The binder covers a patch of helices and loops on an HMA domain-containing protein from Synergistales, a surface that mixes acidic and basic side chains with a few aromatic rings and cysteines.

Target sequence: MPETGKKGGKAIMPLLVFSVPDMSCQHCVKRIREALSRAGVEADVSLETKTITTSANDPELIVRILDDAGYDALRQ

Starting minibinder, 82 residues: SLSEAEVRLLVEMARRAARLMAEAAREGERAREEAVRLLREIVERLGVPEELREHEVRQHLRFQDEERFMRFFLMVLEEWRQ

The predicted pose of the binder on its target:
């Protein structure tokens, strides 16, 4: 069944963005990517903006994954 | 690369640091300061590049629970022992 995006007047943003202030180098990026991969979470990790962008719809899971990997993640 | 004896020493030092961090959650800054001193020695002995040492120390300080601290430490150990 194709899902029809019936208009409700505004787009629903499916992407979550988290700020990760302590993401300061490529070592950080690698550690963060590995933690997300281990949890089965697909995400874009940007060192330039110090952010994680994901279509996962469980923000508390993202925060917990990052916390266990040594980083604060702040939902934007 | 690190010998097995060196790994054992670092694990023992990290466990002491973890217990100090758990104590600091209850008893204050003296225990935290001692944990920081141990962590600085640990990251140096691990061969962490100088520009990353304070970052690695800061990341450990986020953990006030011994089990979580040690789990994080063991991940860091595996990253740097190679």
């Amino acid at each position: 069944m194709p899902e029809t995006g019936k208009k409700g007047g505004k787009a629903i943003m499916p992407l979550l963005v988290f700020s990760v202030p302590d993401m300061s180098c490529q070592h950080c990026v690698k550690r963060i990517r590995e933690a997300l991969s281990r949890a089965g979470v697909e995400a874009d990790v940007s060192l330039e903006t110090k952010t994680i962008t994901t279509s996962a719809n469980d923000p508390e899971l993202i925060v917990r994954i990052l916390d266990d990997a040594g980083y604060d993640a702040l939902r934007q | 690369s690190l010998s097995e004896a060196e790994v054992r020493l670092l694990v023992e030092m990290a466990r002491r640091a973890a217990r100090l961090m758990a104590e600091a959650a209850r008893e204050g800054e003296r225990a935290r300061e001692e944990a920081v001193r141990l962590l600085r020695e640990i990251v140096e002995r691990l061969g962490v590049p100088e520009e990353l040492r304070e970052h690695e120390v800061r990341q450990h300080l986020r953990f006030q629970d011994e089990e979580r601290f040690m789990r994080f430490f063991l991940m860091v150990l595996e990253e740097w022992r190679q």

Every structure and binding outcome here comes from computation rather than experiment. Each variant applies its edits to the template, the best binder so far.

Q: Binder Phe63 sits in a loop, its contacts unknown because the starting design cannot be placed reliably on the target. Is p.Phe63Tyr predicted to be better, worse or a tie?

A: Better, and it becomes the template. Tyr63 hydrogen-bonds to the backbone of target Asp67 and Gly70. The added hydroxyl probably anchors the loop in a way a bare ring cannot.

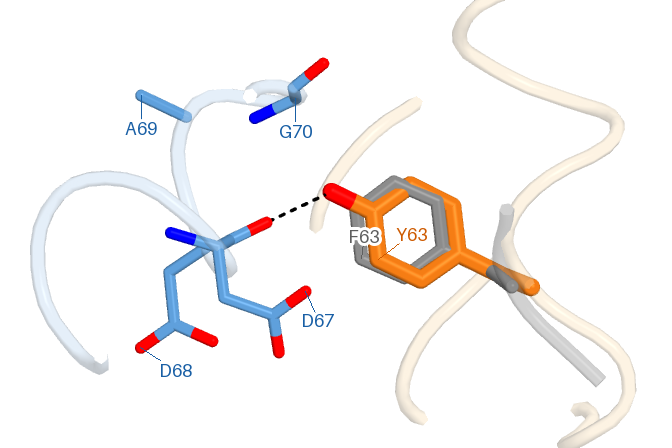
The p.Phe63Tyr site, with the old side chain gray, the new one orange, and target Asp67, Asp68, Ala69 and Gly70 blue. Only one of the repeated predictions is pictured each time, with dashes for its possible hydrogen bonds; some don't hold up in repeat predictions, and the text doesn't count them.

Q: Binder Glu56, in helix 3, hydrogen-bonds to target His27 and forms a salt bridge with target Arg31. Binder Arg68, in helix 4, pairs with target Asp67 and Asp68. Does p.Glu56Pro + p.Arg68Thr leave predicted binding increased, decreased or unchanged?

A: Greatly decreased, with no dependable model of the complex. Both edits remove complementary charges, and proline may also distort the helix, but their effects cannot be separated.

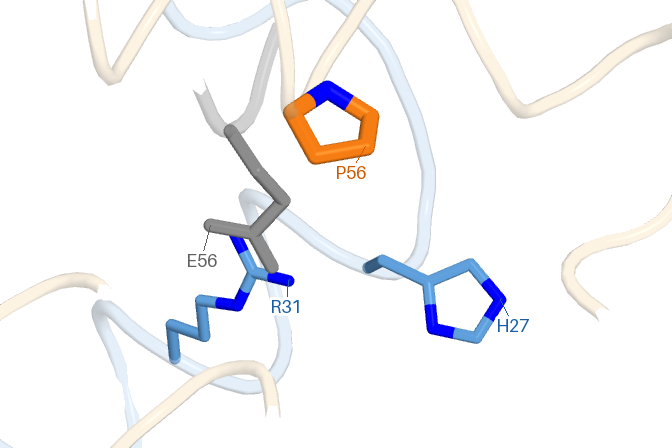
The p.Glu56Pro edit beside target His27 and Arg31.

Q: Binder His55, in helix 3, rests against target Cys28 and Tyr71 and hydrogen-bonds to the latter. Would p.His55Lys make modelled binding worse or better?

A: Neither, so the template stays. Lys55 still touches target Cys28 and hydrogen-bonds to target Ser24 and the Asp22 backbone. Binder Arg62 shifts its backbone bonding from target Asp67 to Gly70 and Tyr71, while binder Glu56 and Arg58 lose their links to target His27 and Asp22, respectively. Gains and losses appear to cancel.

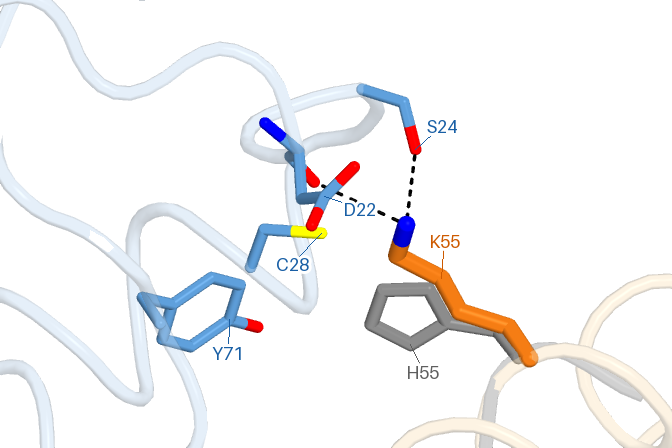
The p.His55Lys edit with target Asp22, Ser24, Cys28 and Tyr71.

Q: Binder Tyr63 bonds to the backbone of target Asp67 and Gly70. If p.Tyr63Asn is made, does binding suffer?

A: Yes, it is predicted to suffer, and the binder's placement becomes uncertain. Asparagine can form hydrogen bonds but is probably too short to reach the same partners.

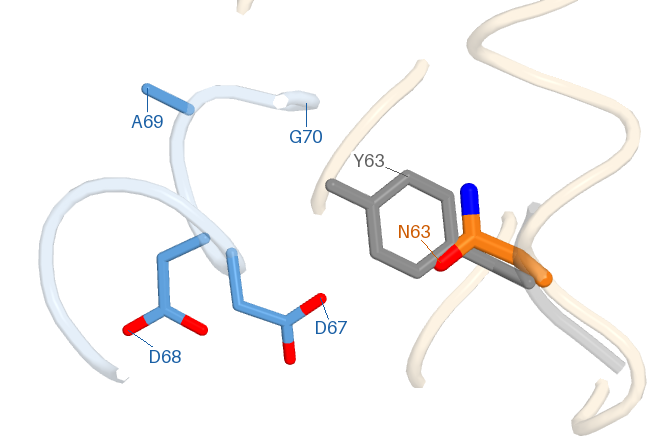
The p.Tyr63Asn edit near target Asp67 through Gly70.

Q: Binder His55 contacts target Cys28 and Tyr71, and binder Glu79, in helix 4, forms a salt bridge with target Arg31. Which prediction fits p.His55Phe + p.Glu79His: better, worse or tie?

A: Worse, and no trustworthy arrangement emerges. Phenylalanine cannot keep the hydrogen bond to target Tyr71, and histidine lacks glutamate's negative charge. Either loss could be responsible.

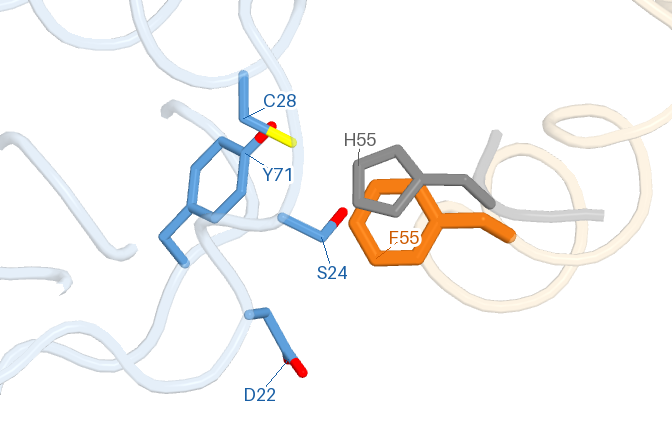
The p.His55Phe edit with target Asp22, Ser24, Cys28 and Tyr71.

Q: Binder Arg26, in helix 1, makes no lasting target contact, whereas binder Tyr63 bonds to the target backbone. Is computed binding increased, decreased or unchanged by p.Arg26Glu + p.Tyr63Phe?

A: Decreased, with the complex poorly defined. Removing the tyrosine hydroxyl is a plausible cause, though the charge reversal may contribute.

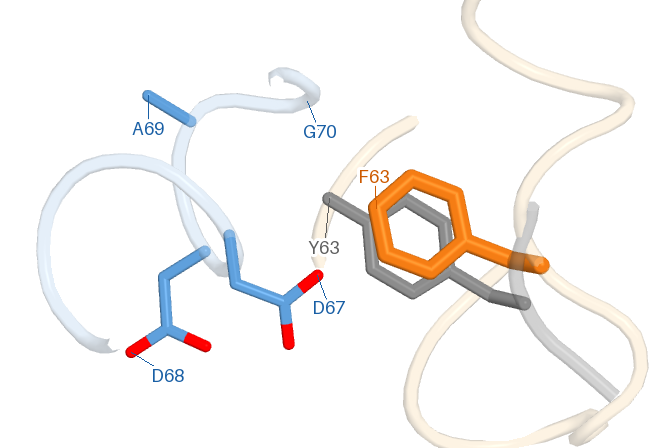
The p.Tyr63Phe edit beside target Asp67 through Gly70.

Q: Binder Val43, in helix 2, has no consistent partner on the target. Would p.Val43Leu be expected to bind worse or better?

A: Neither better nor worse, and the edit is not kept. Leu43 also stays off the target, and the fold presumably tolerates a similar hydrophobic side chain.

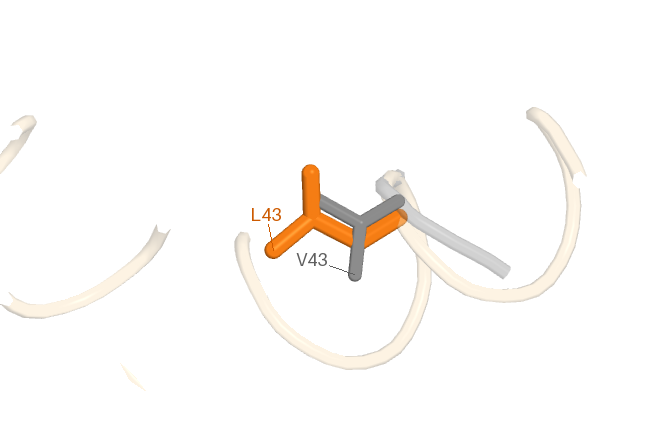
The p.Val43Leu site, with no target residue near enough to draw.

Q: Binder Ala31 lies in a loop and does not steadily touch the target. Would binding suffer with p.Ala31Pro?

A: No, predicted binding improves greatly, and the template now carries Pro31 along with Tyr63. Proline makes no steady target contact either, so the contacts do not explain the gain. It may stiffen the loop in a useful shape.

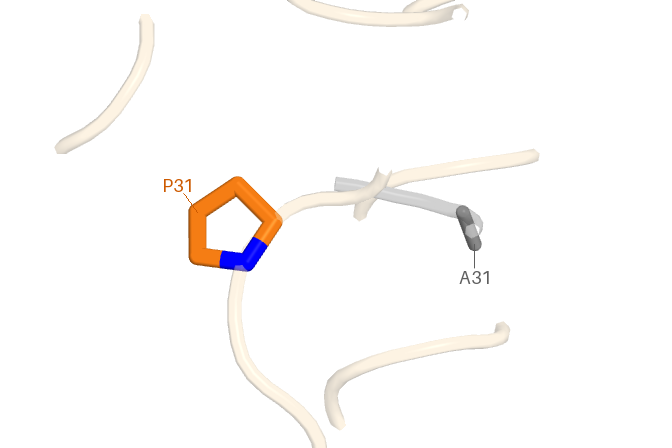
The p.Ala31Pro site, with the old binder overlaid on the new pose and no target residue near enough to draw.

Q: Binder Leu52, in helix 3, leans on target His27, and binder Arg68 pairs with target Asp67 and Asp68. Should p.Leu52Asp + p.Arg68Tyr be tagged better, worse or tie?

A: Far worse by prediction, with no reliable placement. Aspartate is a poor substitute for a nonpolar side chain against a ring, and tyrosine cannot form salt bridges. Either or both may account for the drop.

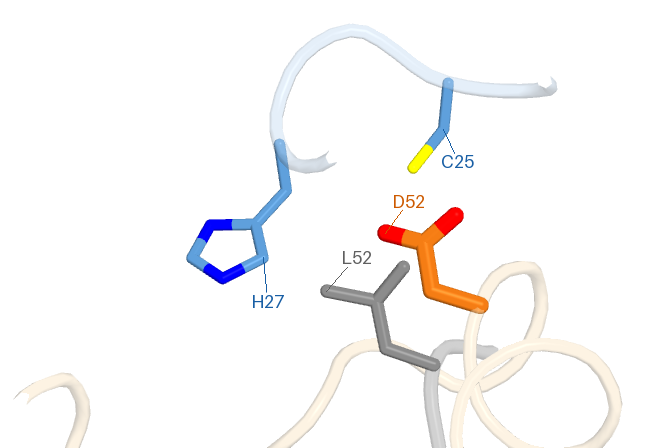
The p.Leu52Asp edit near target Cys25 and His27.

Q: Binder Arg62, in helix 3, forms salt bridges with target Asp67 and Asp72, bonds to the Asp67 backbone, and lies across target Gly70 and Tyr71. Does p.Arg62Tyr increase, decrease or preserve modelled binding?

A: It decreases it sharply. Tyr62 touches and hydrogen-bonds to the same aspartates, and binder Tyr63 settles against target Gly70. However, binder Gln59 loses its bond to target Arg31, and binder Arg68 its bridge to target Asp68. Neutral hydrogen bonds seem unable to replace a positive charge at this acidic patch.

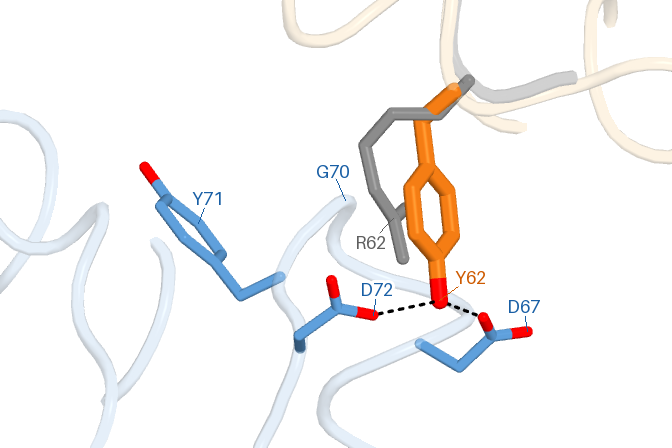
The p.Arg62Tyr edit with target Asp67, Gly70, Tyr71 and Asp72.

Q: Binder Gln59, in helix 3, nestles against target Gly70 and Tyr71, hydrogen-bonding to target Arg31, Tyr71 and the Gly70 backbone. Binder Arg68 bridges target Asp67 and Asp68. Would p.Gln59Ile + p.Arg68Val make binding worse or better?

A: Much worse in the prediction, which finds no settled complex. Hydrophobic side chains cannot supply these polar interactions, a likely reason for the loss. Replacing binder Arg68 again accompanies a large drop, but again alongside another edit.

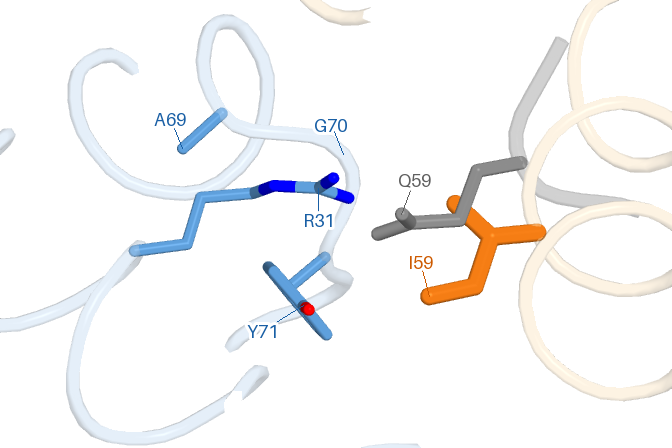
The p.Gln59Ile edit with target Arg31, Ala69, Gly70 and Tyr71.

Q: Binder Leu52 touches target His27, while binder Glu79 pairs with target Arg31 but lies near the like-charged target Glu34. If p.Leu52Val + p.Glu79Lys is made, does predicted binding suffer?

A: Yes, severely. Val52 no longer holds contact with the target, and Lys79 rests on target His27 with no salt bridge. Shortened reach and reversed charge may both matter.

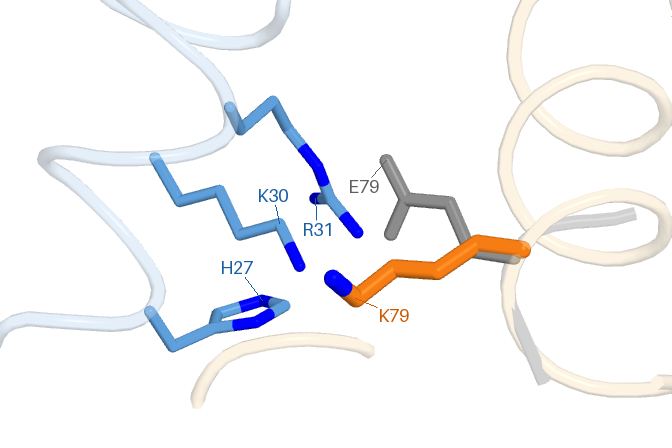
The p.Glu79Lys edit beside target His27, Lys30 and Arg31.

Q: Binder Arg62 spans target Asp67, Gly70, Tyr71 and Asp72. Is p.Arg62Ala computed to be better, worse or a tie?

A: Far worse. Ala62 keeps no steady hold on the target. Binder Tyr63 gains packing against target Gly70, but binder His55 and Gln59 lose theirs against target Tyr71 and Gly70, respectively. Arginine probably supports its neighbours as well as supplying charge.

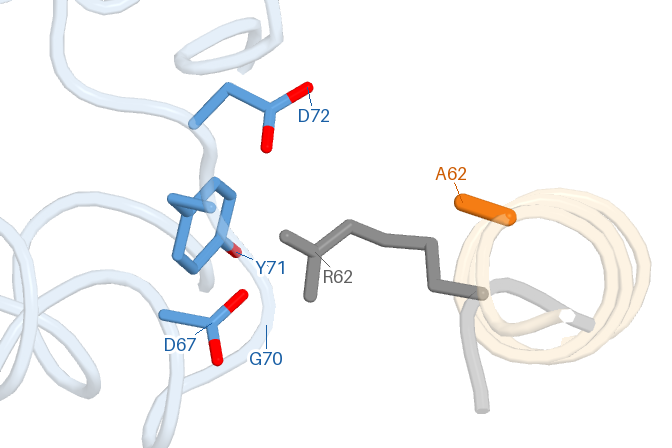
The p.Arg62Ala edit with target Asp67, Gly70, Tyr71 and Asp72.

Q: Binder Arg62 offers its charge to target Asp67 and Asp72. With the small, polar side chain of p.Arg62Asn, is expected binding increased, decreased or unchanged?

A: Strongly decreased. Asn62 instead touches and hydrogen-bonds to target Asp22. Binder Tyr63 and Met75 gain packing against target Gly70 and Ala69, respectively, but binder His55 lets go of target Tyr71, and binder Gln59 stops packing against target Gly70. The interface seems to shift without making up for the lost salt bridges.

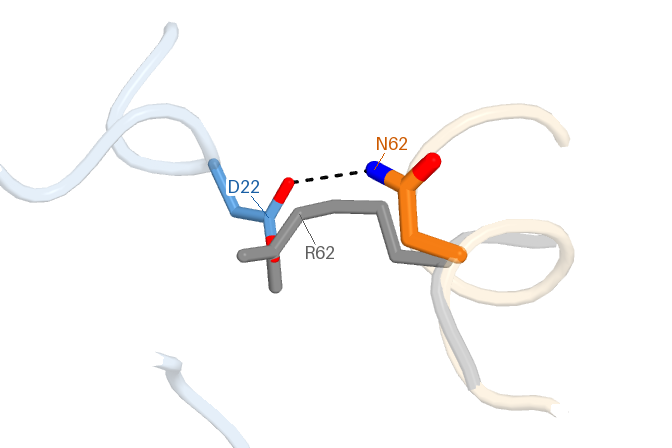
The p.Arg62Asn edit near target Asp22, with the old binder overlaid on the new pose.

Q: Binder Arg62 pairs with target Asp67 and Asp72, and binder Met75, in helix 4, lies against target Arg31. Would p.Arg62Gln + p.Met75Ser make predicted binding worse or better?

A: Far worse. Gln62 bonds only to the backbone of target Gly70, and Ser75 has no stable target contact. The missing charge fits the other results at binder position 62, so the cost of losing methionine is unclear.

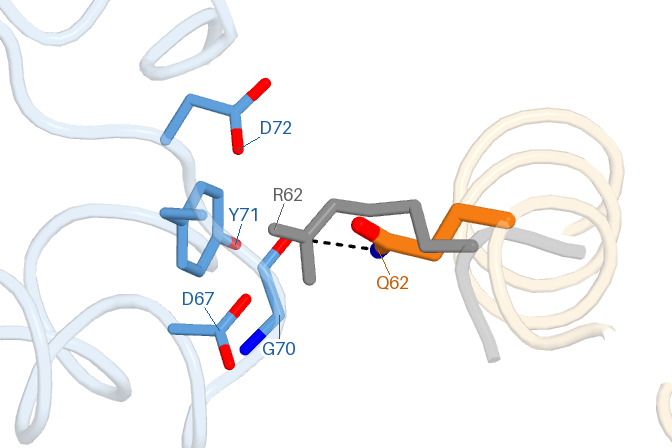
The p.Arg62Gln edit with target Asp67, Gly70, Tyr71 and Asp72.

Q: Binder Glu79 is attracted to target Arg31 yet close to target Glu34. Would binding suffer from p.Glu79Lys alone?

A: Yes, modelled binding suffers. Lys79 meets target His27 and approaches the like-charged target Lys30, while binder Trp80 loses contact with that histidine. An acid apparently suits this spot better. The drop is smaller than with p.Leu52Val included, suggesting that binder Leu52 makes its own contribution.

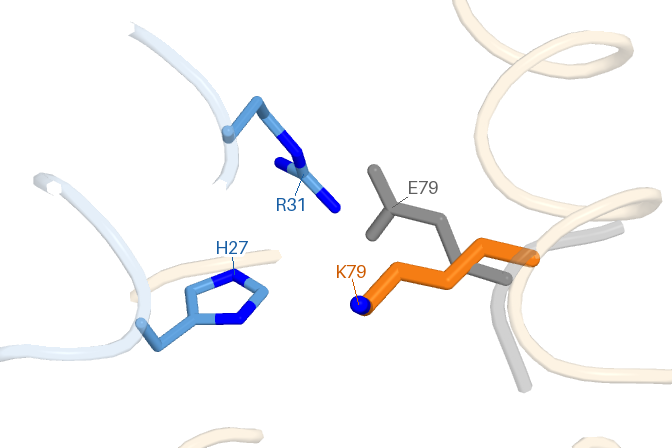
The p.Glu79Lys edit beside target His27 and Arg31.

Q: Binder Glu56 engages target His27 and Arg31, and binder Gln59 engages target Arg31, Gly70 and Tyr71. Which tag fits p.Glu56Asp + p.Gln59Thr: better, worse or tie?

A: Far worse, as computed. Asp56 keeps only the salt bridge to target Arg31, and Thr59 only the contacts with target Gly70. Binder Glu79 gains packing against target Arg31, but binder His55 loses its bond to target Tyr71, and binder Arg62 its backbone bond to target Asp67 and packing against target Gly70. Similar polarity with less reach appears insufficient, though neither edit is isolated.

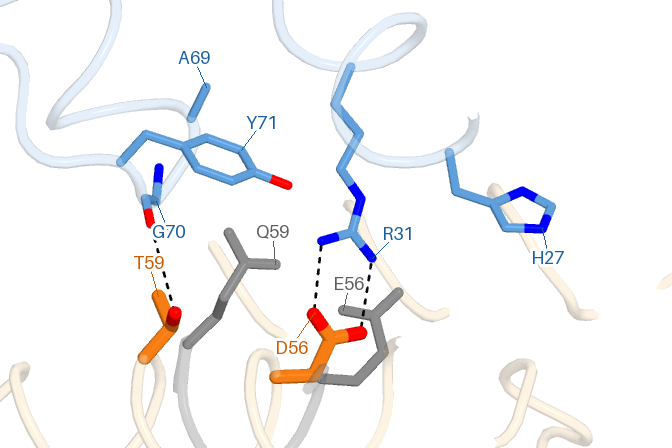
The p.Glu56Asp + p.Gln59Thr edits with target His27, Arg31, Ala69, Gly70 and Tyr71.

Q: Binder Tyr63 hydrogen-bonds to the backbone of target Asp67 and Gly70. Does p.Tyr63Phe by itself leave predicted binding increased, decreased or unchanged?

A: Decreased. Phe63 rests against target Gly70 but forms no hydrogen bonds, so the hydroxyl appears to matter even with binder Pro31 present.

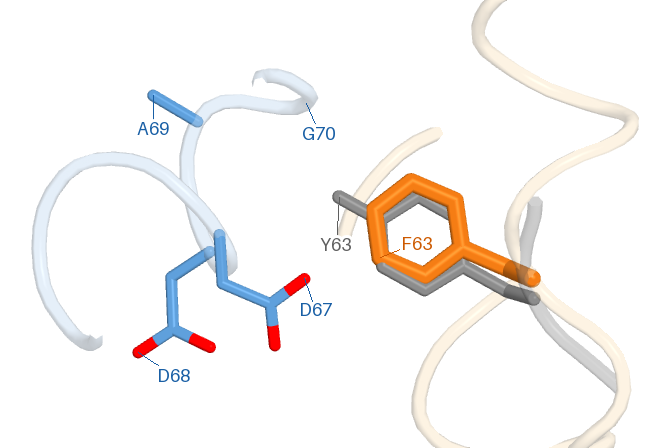
The p.Tyr63Phe edit near target Asp67 through Gly70.

Q: Binder His55 contacts target Cys28 and Tyr71, while binder Met70, in helix 4, has no regular target partner. Would p.His55Lys + p.Met70Ile make computed binding worse or better?

A: Better, and both edits enter the template. Lys55 touches target Cys28 and bonds to target Ser24 and the Asp22 backbone, while Ile70 stays off the interface. Binder Arg62 gains a bond to the target Gly70 backbone, and binder Met75 reaches target Ala69. Binder Glu56 loses its bond to target His27, and binder Gln59 its packing against target Tyr71. Since p.His55Lys alone gives a tie, isoleucine may help through the binder's internal packing. That tie comes from a template without Pro31, however, so the credit remains uncertain.

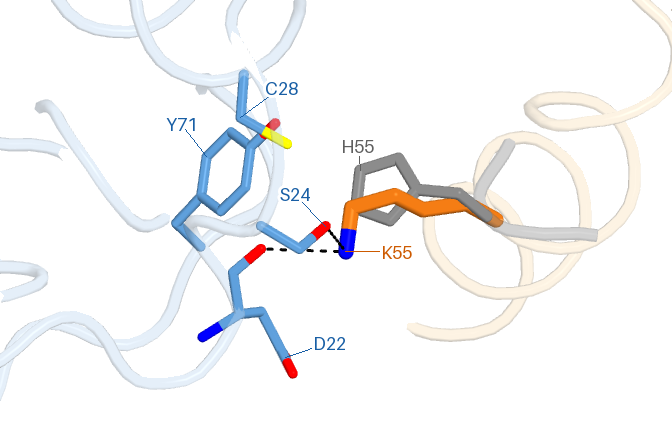
The p.His55Lys edit beside target Asp22, Ser24, Cys28 and Tyr71.

The best design overall carries p.Ala31Pro + p.His55Lys + p.Phe63Tyr + p.Met70Ile. It is predicted to bind far better than the start, with a confidently modelled interface.

Final sequence: SLSEAEVRLLVEMARRAARLMAEAAREGERPREEAVRLLREIVERLGVPEELREKEVRQHLRYQDEERFIRFFLMVLEEWRQ

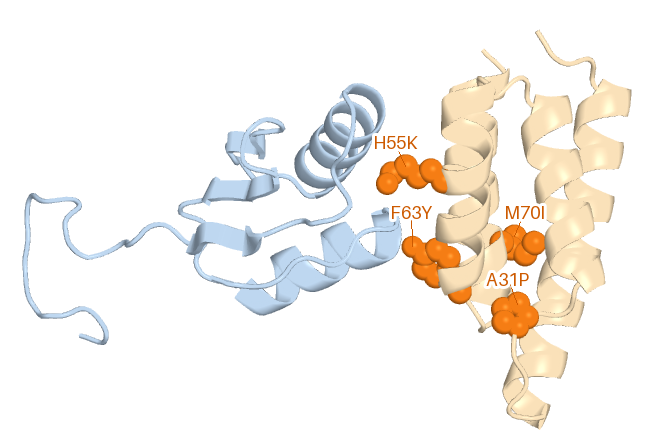
The whole final complex, with the target pale blue, the binder pale orange, and side chains that differ from the start as orange spheres.

Against this target, the predictions favor an interface carried by binder helices 3 and 4 and the loop between them. Target Asp67 and Asp72 call for arginine at binder position 62, where every neutral replacement tried fares far worse. The target backbone at Asp67 and Gly70 favors tyrosine at binder position 63, apparently for both its reach and its hydroxyl. Target Arg31 is better served by glutamate than by lysine at binder position 79.

Paired edits suggest, less firmly, keeping binder Leu52 against target His27, the long polar binder Glu56 and Gln59 toward target Arg31, and binder Arg68 beside target Asp67 and Asp68. Binder position 55 accepts histidine or lysine, both able to hydrogen-bond. Binder Phe72, Met75 and Trp80 add nonpolar packing, though none is tested alone. Away from the interface, the predictions favor binder Pro31, and Ile70 in company with Lys55. They argue against neutralizing or reversing the paired charges, shortening the side chains that reach the target, and trading hydrogen-bonding groups for purely hydrophobic ones.